Mutating a minibinder against a DUF3848 domain-containing protein

A tryptophan stands out on this helical face of a DUF3848 domain-containing protein from Oscillibacter, its indole offering both a broad nonpolar surface and a hydrogen-bond donor. The binder is an 85-residue miniprotein. All structures here are predicted, and each verdict on binding comes from a computed assessment of the interface, not an experiment.

Target: MAWTAVHEKLLEKVNQEMDVYARSMWDLPGHAVFGKADEIAAMGFCCNQLVGHLHDYSMKSVELLLQYEKPLETVCCHWMAEQGVDLEAEFDHVFREWGYEEPESGMDVPGMS

Starting binder: SQTREELAEEVIRLGEEKAEEAMRRFGLSYRILAVDSRGKRYVAYAPSRRLAEALTYALAVVLGMSTSEIANFVRKAEIELLRKP

In silico complex, binder last:
């Protein structure tokens, strides 16, 4: 998959979103952060997975994610709804199951879920 | 930065408190050994493996690590089951 300007744009957006999220944790008391440990882990895990696999995603998938105001939160919410904090589950499976990335078949069918 | 470290220390203390309770009640707890990119070592505890894994991420985020630093911190972390003697 060729790295394009939209890949760079999504990378910057996801990293900025994670930075804003992390800064919001710094304003919380320790017991609130402790109570959010599962959420924080899901955000951190999803961020790592998105960033680490971004070079493998098609331009269509990247453009789709860029349409969301908060792409990281969107992916993370889907992850938590399906997997919770099972950090051993295969991220790529969830990513494709919800239509964020389609197999490289060449024919794109309207079917965003 | 001192605010981040103070927050991390409080999160670690709360995890230790819950881990001590779990050790008293169930005879089991978990120890997290982690190291950041500067070589600083962290020792933390949790009442379950699931929470130990979550806390490792939470600590990295609270400490303000970058995405790549979080990945390395979590990958290098060791979680050990502790049993009551």
């Amino acid at each position: 998959m060729a790295w394009t300007a939209v890949h760079e744009k999504l990378l910057e957006k996801v990293n900025q979103e994670m930075d804003v999220y992390a800064r919001s944790m710094w304003d919380l008391p320790g017991h609130a952060v402790f109570g959010k440990a599962d959420e924080i882990a899901a955000m951190g895990f999803c961020c790592n997975q998105l960033v680490g696999h971004l070079h493998d995603y098609s331009m269509k998938s990247v453009e789709l994610l860029l349409q969301y105001e908060k792409p990281l939160e969107t992916v993370c919410c889907h992850w938590m709804a399906e997997q919770g904090v099972d950090l051993e589950a295969e991220f790529d499976h969830v990513f494709r199951e919800w239509g964020y990335e389609e197999p490289e078949s060449g024919m794109d069918v309207p079917g965003m879920s | 930065s001192q605010t981040r470290e103070e927050l991390a220390e409080e999160v670690i203390r709360l995890g230790e408190e819950k881990a001590e309770e779990a050790m008293r009640r169930f005879g089991l707890s978990y120890r997290i050994l982690a190291v950041d990119s500067r070589g600083k070592r962290y020792v933390a505890y949790a009442p379950s493996r699931r929470l130990a894994e979550a806390l490792t991420y939470a600590l990295a985020v609270v400490l303000g690590m970058s995405t790549s630093e979080i990945a390395n911190f979590v990958r290098k972390a060791e979680i050990e089951l502790l049993r009551k003697p």

That tryptophan is the target's W26. The binder's first helix lies along it and the target's G30 to F34, the second crosses A37 to F45, and the third reaches N15 and C47 to V51. Each round mutates the baseline, the best binder so far.

Round 1. G15→K makes the binder much less likely to bind, by the model. This helix 1 glycine only grazes the target's F34, and with lysine there the complex cannot be placed reliably. Perhaps there is no room for a long, charged side chain.

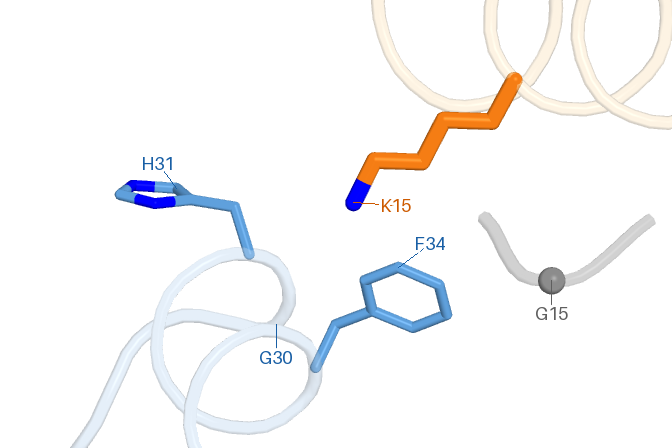
G15→K overlaid on the earlier pose near target G30, H31 and F34, with the old side chain gray, the new orange and target residues blue. Each close-up shows one of several predicted models, with close polar atoms joined by dashes; the text follows the consensus of the predictions, so the two can differ.

Round 2. E5→P with R50→A raises the predicted likelihood of binding, and the pair becomes the baseline. Position 5, early in helix 1, has no lasting target contact either way. In helix 2, alanine gives up the salt bridge to the target's D38, while the binder's V61 backbone gains a hydrogen bond to target W26. The contacts do not say which mutation helps.

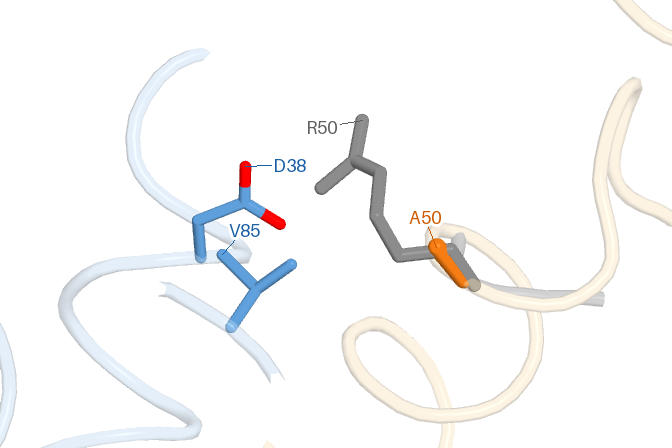
R50→A beside target D38 and V85.

Round 3. With L7→F and E10→M, the model finds binding far less likely. In helix 1, L7 sits against the target's W26 and V33, and E10 against its G30. The variant has no dependable docking. A rigid ring may not fit the leucine's space, though the methionine could also be responsible.

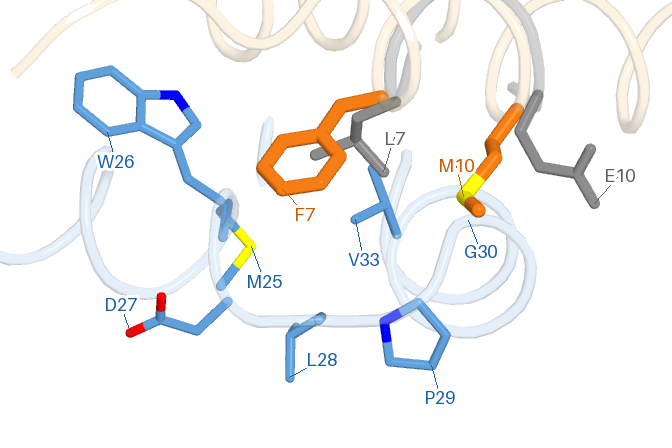
L7→F and E10→M overlaid on the earlier pose, along target M25 to G30 and V33.

Round 4. A50→R with I70→M is more likely to bind, by the model, and is carried forward. The restored arginine pairs again with the target's D38 and also touches V85. In helix 3, isoleucine only brushes target N48, whereas the longer, flexible methionine reaches G44, where the absence of a side chain leaves room. Binder A58 loses contact with target A37, and binder T67 with N48. Either mutation could account for the gain.

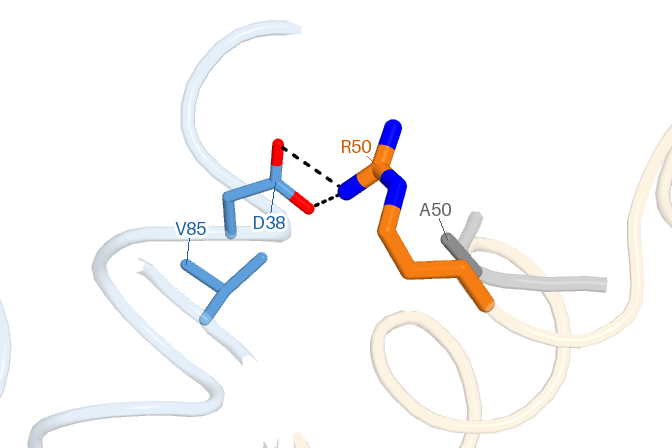
A50→R with target D38 and V85.

Round 5. L14→Y and G64→I leave the binder much less likely to bind in the prediction. Tyrosine keeps the leucine's contacts with target H31 and F34. Loop residue 64, which skims target W26 as glycine, now meets A22, R23 and W26. Two hydrogen bonds disappear, from binder Q2 to the target's L28 backbone and from the binder's V61 backbone to W26. Added bulk may be disturbing the fit around the tryptophan.

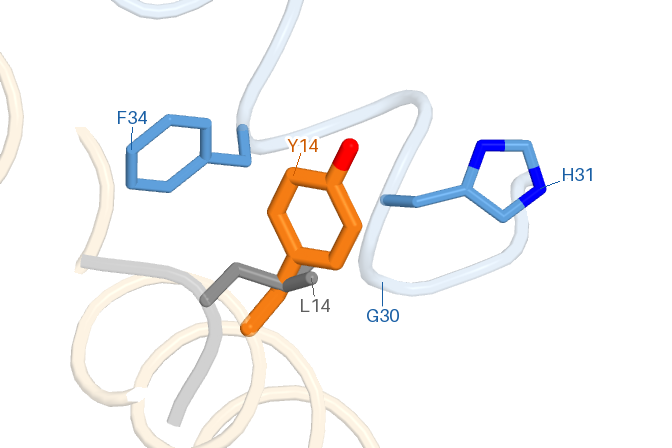
L14→Y beside target G30, H31 and F34.

Round 6. For L7→V with A54→K, the modelled chance of binding drops sharply. The shorter valine loses W26 and makes only glancing contact with the target's L28 to G30 and V33. In helix 2, lysine keeps the alanine's contact with target A37, adds A41 and forms a salt bridge to D38. But binder Q2 and V62 lose their hydrogen bonds to target L28 and W26. The new charge pair apparently cannot offset a looser hold around W26.

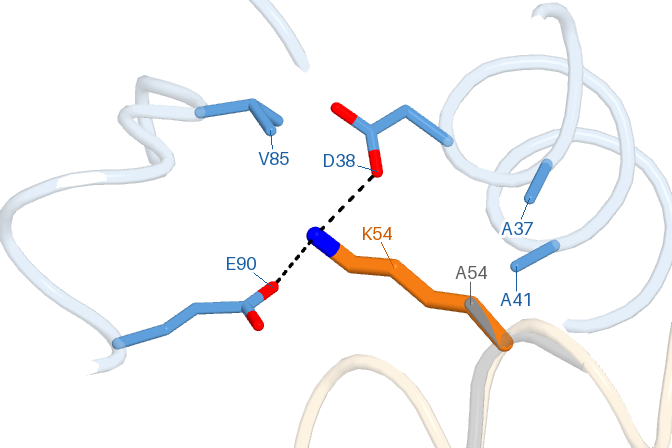
A54→K, with the old binder overlaid on the new pose, near target A37, D38 and A41.

Round 7. L7→F with E53→I is far less likely to bind, by the model. Removing E53 from helix 2 should relieve repulsion from the target's nearby E88, yet no trustworthy complex emerges. Phenylalanine in place of the leucine against target W26 and V33 is shared with round 3, making it the likelier culprit, though it is not isolated.

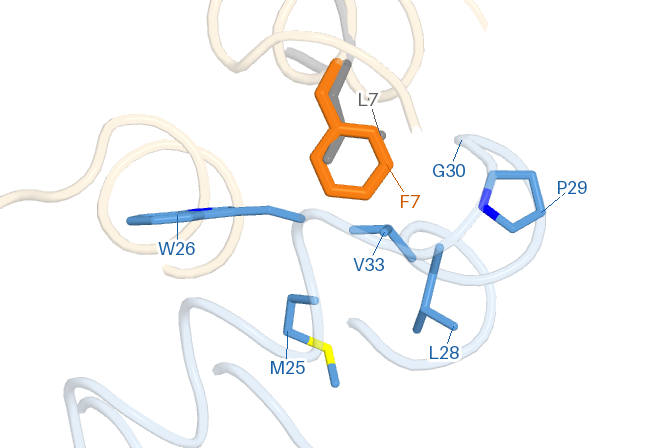
L7→F overlaid on the earlier pose near target W26, P29 and V33.

Round 8. L14→F and K18→L lower the predicted likelihood of binding. Both helix 1 positions keep their target partners, H31 and F34 for residue 14 and F34 for residue 18, and binder V11 gains G30. The contacts do not explain the decline, but a more hydrophobic pair beside F34 brings no benefit here.

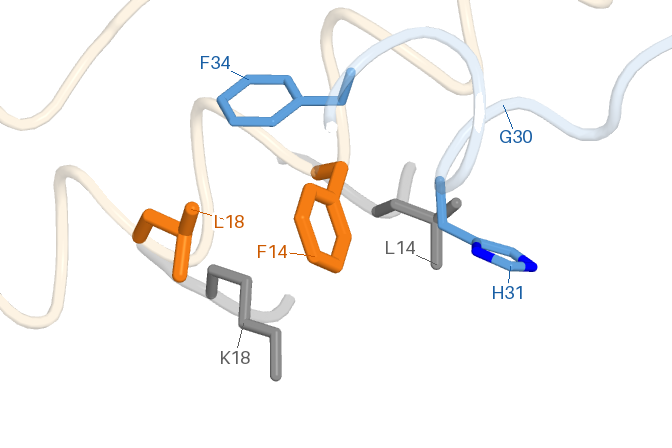
L14→F and K18→L around target G30, H31 and F34.

Round 9. The model rates Y57→W with G64→M much less likely to bind. In helix 2, tryptophan covers the target's A41, G44 and F45 as tyrosine does, but trades L87 for N48. Methionine at 64 leans against target A22 and W26. The two hydrogen bonds lost in round 5 go again, as does the one from binder T67 to target N15. That repetition suggests the loop needs to stay small, although the larger ring at 57 may contribute.

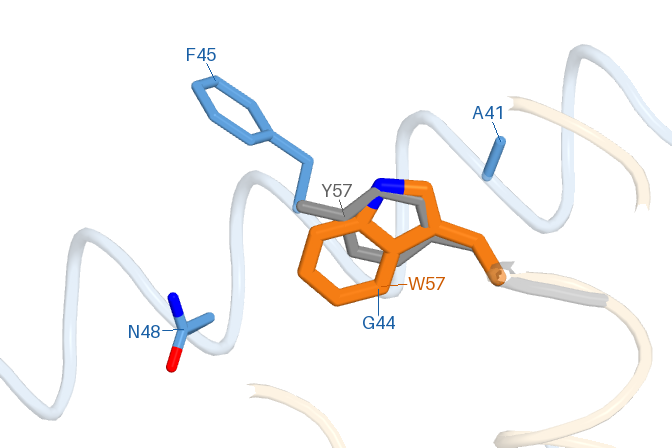
Y57→W, with the old binder overlaid on the new pose, against target A41, G44, F45 and N48.

Round 10. Q2→R with T67→S comes out less likely to bind, by the model. Near the binder's N-terminus, arginine preserves the hydrogen bond to the target's L28 backbone. Serine likewise keeps the bond from helix 3 to target N15 but, lacking threonine's methyl group, loses C47 and V51. That missing packing is the more visible explanation.

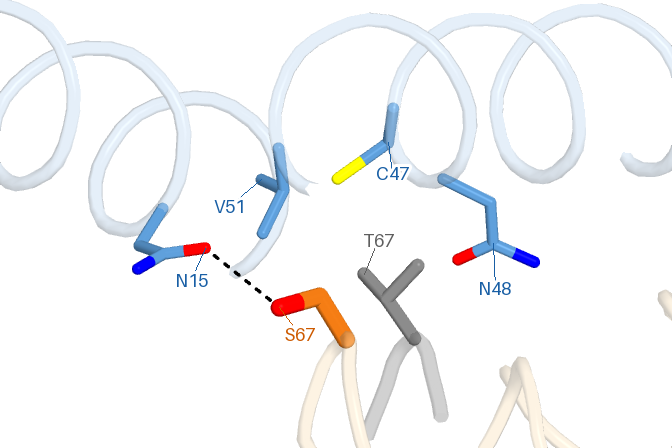
T67→S among target N15, C47, N48 and V51.

Round 11. G15→R makes predicted binding far less likely. As with lysine, replacing the glycine beside target F34 leaves the binder's placement uncertain. Both are single mutations, so the position itself is sensitive, although size and positive charge cannot be separated.

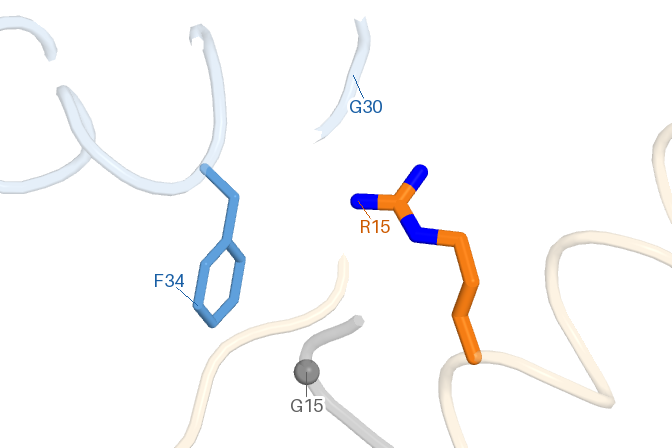
G15→R overlaid on the earlier pose near target G30 and F34.

Round 12. With L7→Y and E10→Q, the binder is much less likely to bind, by the model. No reliable pose remains to show what happens to their contacts with target W26, V33 and G30. Glutamine is close to glutamate in shape, so suspicion again falls on a ring at 7, though the lost charge may matter too.

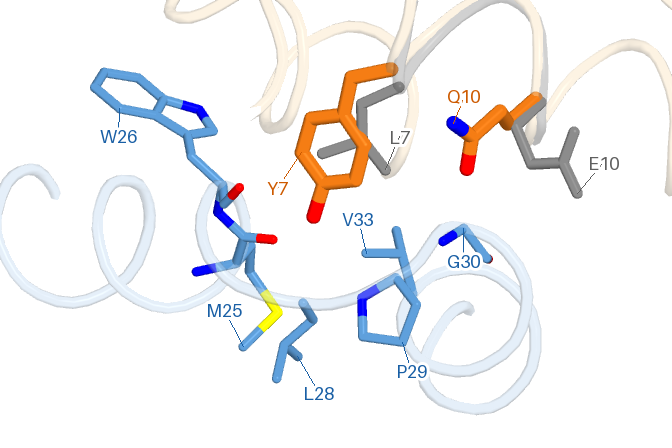
L7→Y and E10→Q overlaid on the earlier pose near target W26, G30 and V33.

Round 13. L33→R reduces the modelled chance of binding. This residue lies on the binder's first strand and holds no target contact as leucine or arginine. The interface offers no explanation, so the effect may act through the binder's own fold.

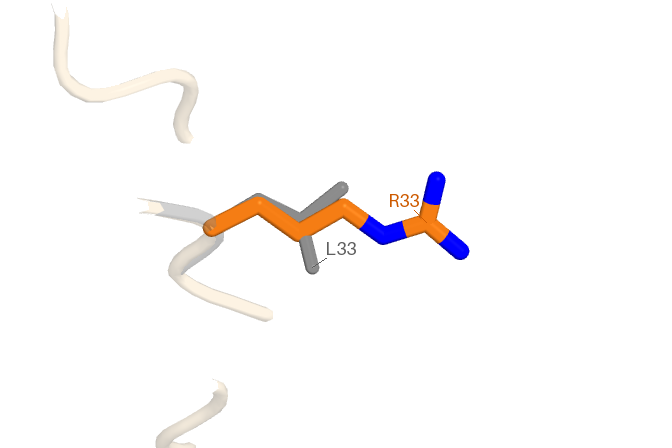
L33→R, with the old binder overlaid on the new pose and no target residue close enough to draw.

Round 14. A58→V is more likely to bind, by the model, and joins the baseline. Alanine at this helix 2 position touches only the target's I40, while valine reaches both I40 and A37. Its two extra methyl groups plausibly fill a shallow nonpolar gap, and here the gain belongs to a single mutation.

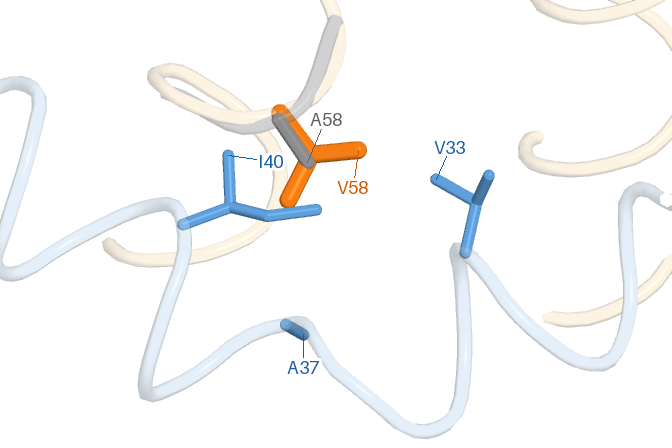
A58→V against target V33, A37 and I40.

Round 15. After V61→T, the model considers binding less likely. This helix 2 residue keeps its contacts with target A22 and I40 and its backbone hydrogen bond to W26, and binder L51 gains target F34. Threonine has nearly valine's shape, so the cost probably comes from putting a hydroxyl against a nonpolar surface.

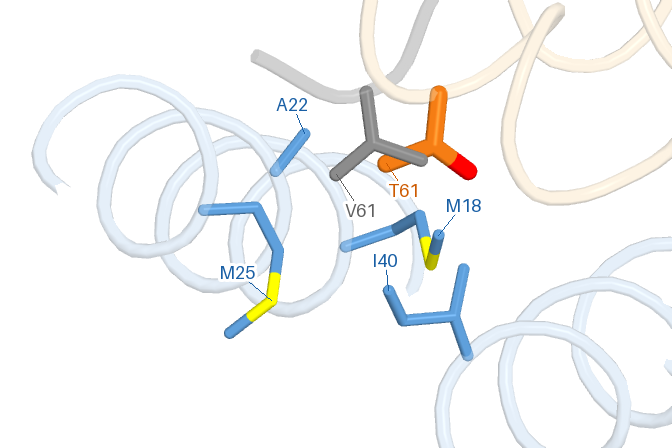
V61→T among target M18, A22, M25 and I40.

Round 16. R50→N with V58→K sharply lowers the predicted likelihood of binding, and the complex cannot be placed with confidence. Asparagine cannot make the salt bridge to target D38, and lysine brings a charge where valine meets A37 and I40. Since round 2 tolerates losing that bridge, the lysine is the stronger suspect.

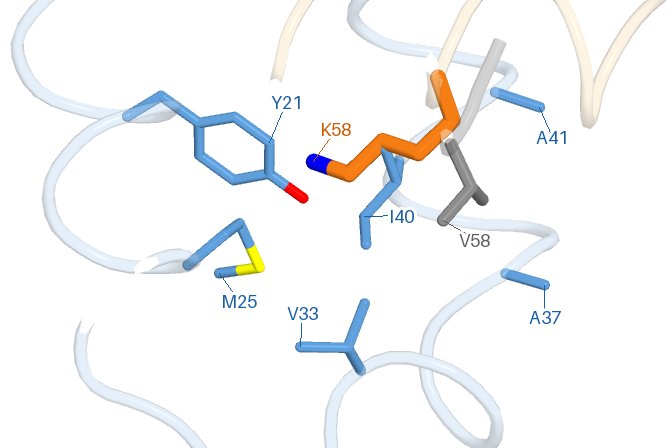
V58→K overlaid on the earlier pose near target V33, A37, I40 and A41.

Round 17. G15→K with L55→V is far less likely to bind, by the model. Both original residues border the target's F34, G15 lightly and L55 more closely from helix 2, and the variant has no well-defined pose. Lysine at 15 does this alone in round 1, so we learn little about the valine.

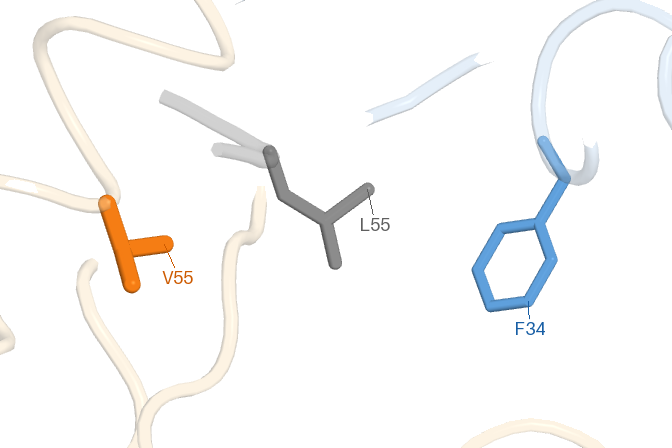
L55→V overlaid on the earlier pose beside target F34.

Round 18. R4→A leaves the binder less likely to bind in the model. Alanine still touches the target's W26 from helix 1, but binder Q2 loses its hydrogen bond to that residue's backbone, and the binder's V61 backbone loses its bond to W26 too. Arginine's long side chain may help seat the tryptophan for both.

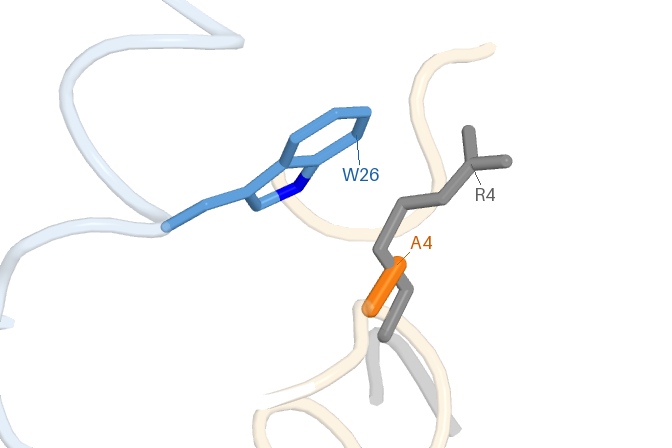
R4→A beside target W26.

The best design is the one from round 14, carrying E5→P, A58→V and I70→M, with R50 restored. Its predicted interface is confident, and by the model it is far more likely to bind than the starting binder.

Final binder: SQTRPELAEEVIRLGEEKAEEAMRRFGLSYRILAVDSRGKRYVAYAPSRRLAEALTYVLAVVLGMSTSEMANFVRKAEIELLRKP

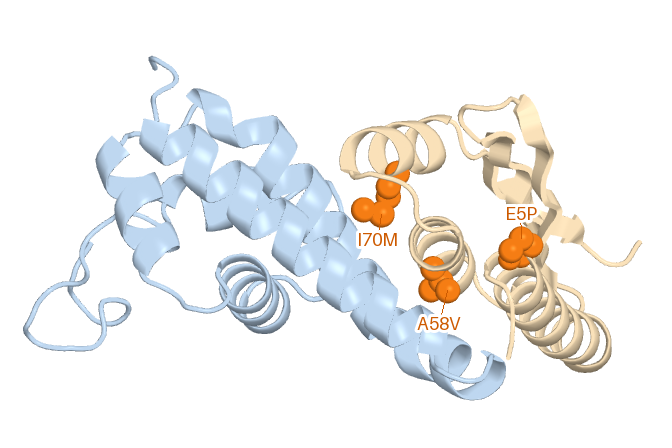
The final complex, with the target pale blue, the binder pale orange and side chains that differ from the start as orange spheres.

Against this target, the predictions favor a close fit around W26, with the binder's long R4 and aliphatic L7 against it and hydrogen bonds from Q2 and the backbones of V61 and V62. Along the target's A22, A37 and I40, they favor compact nonpolar side chains, with valine at binder positions 58 and 61. Around target F34, the best design keeps L14, K18 and L55, with glycine at 15. Binder Y57 covers the target's A41 to F45, M70 reaches G44, and T67 offers a hydroxyl to N15 and a methyl to C47 and V51. Binder R50 complements target D38, though its separate value is unproven.

The predictions most directly disfavor long, positive side chains at binder position 15, a hydroxyl at 61, alanine at 4 and arginine at 33. On the weaker evidence of paired mutations, they also argue against rings at 7 or 14, bulk at 64 and a charge at 58.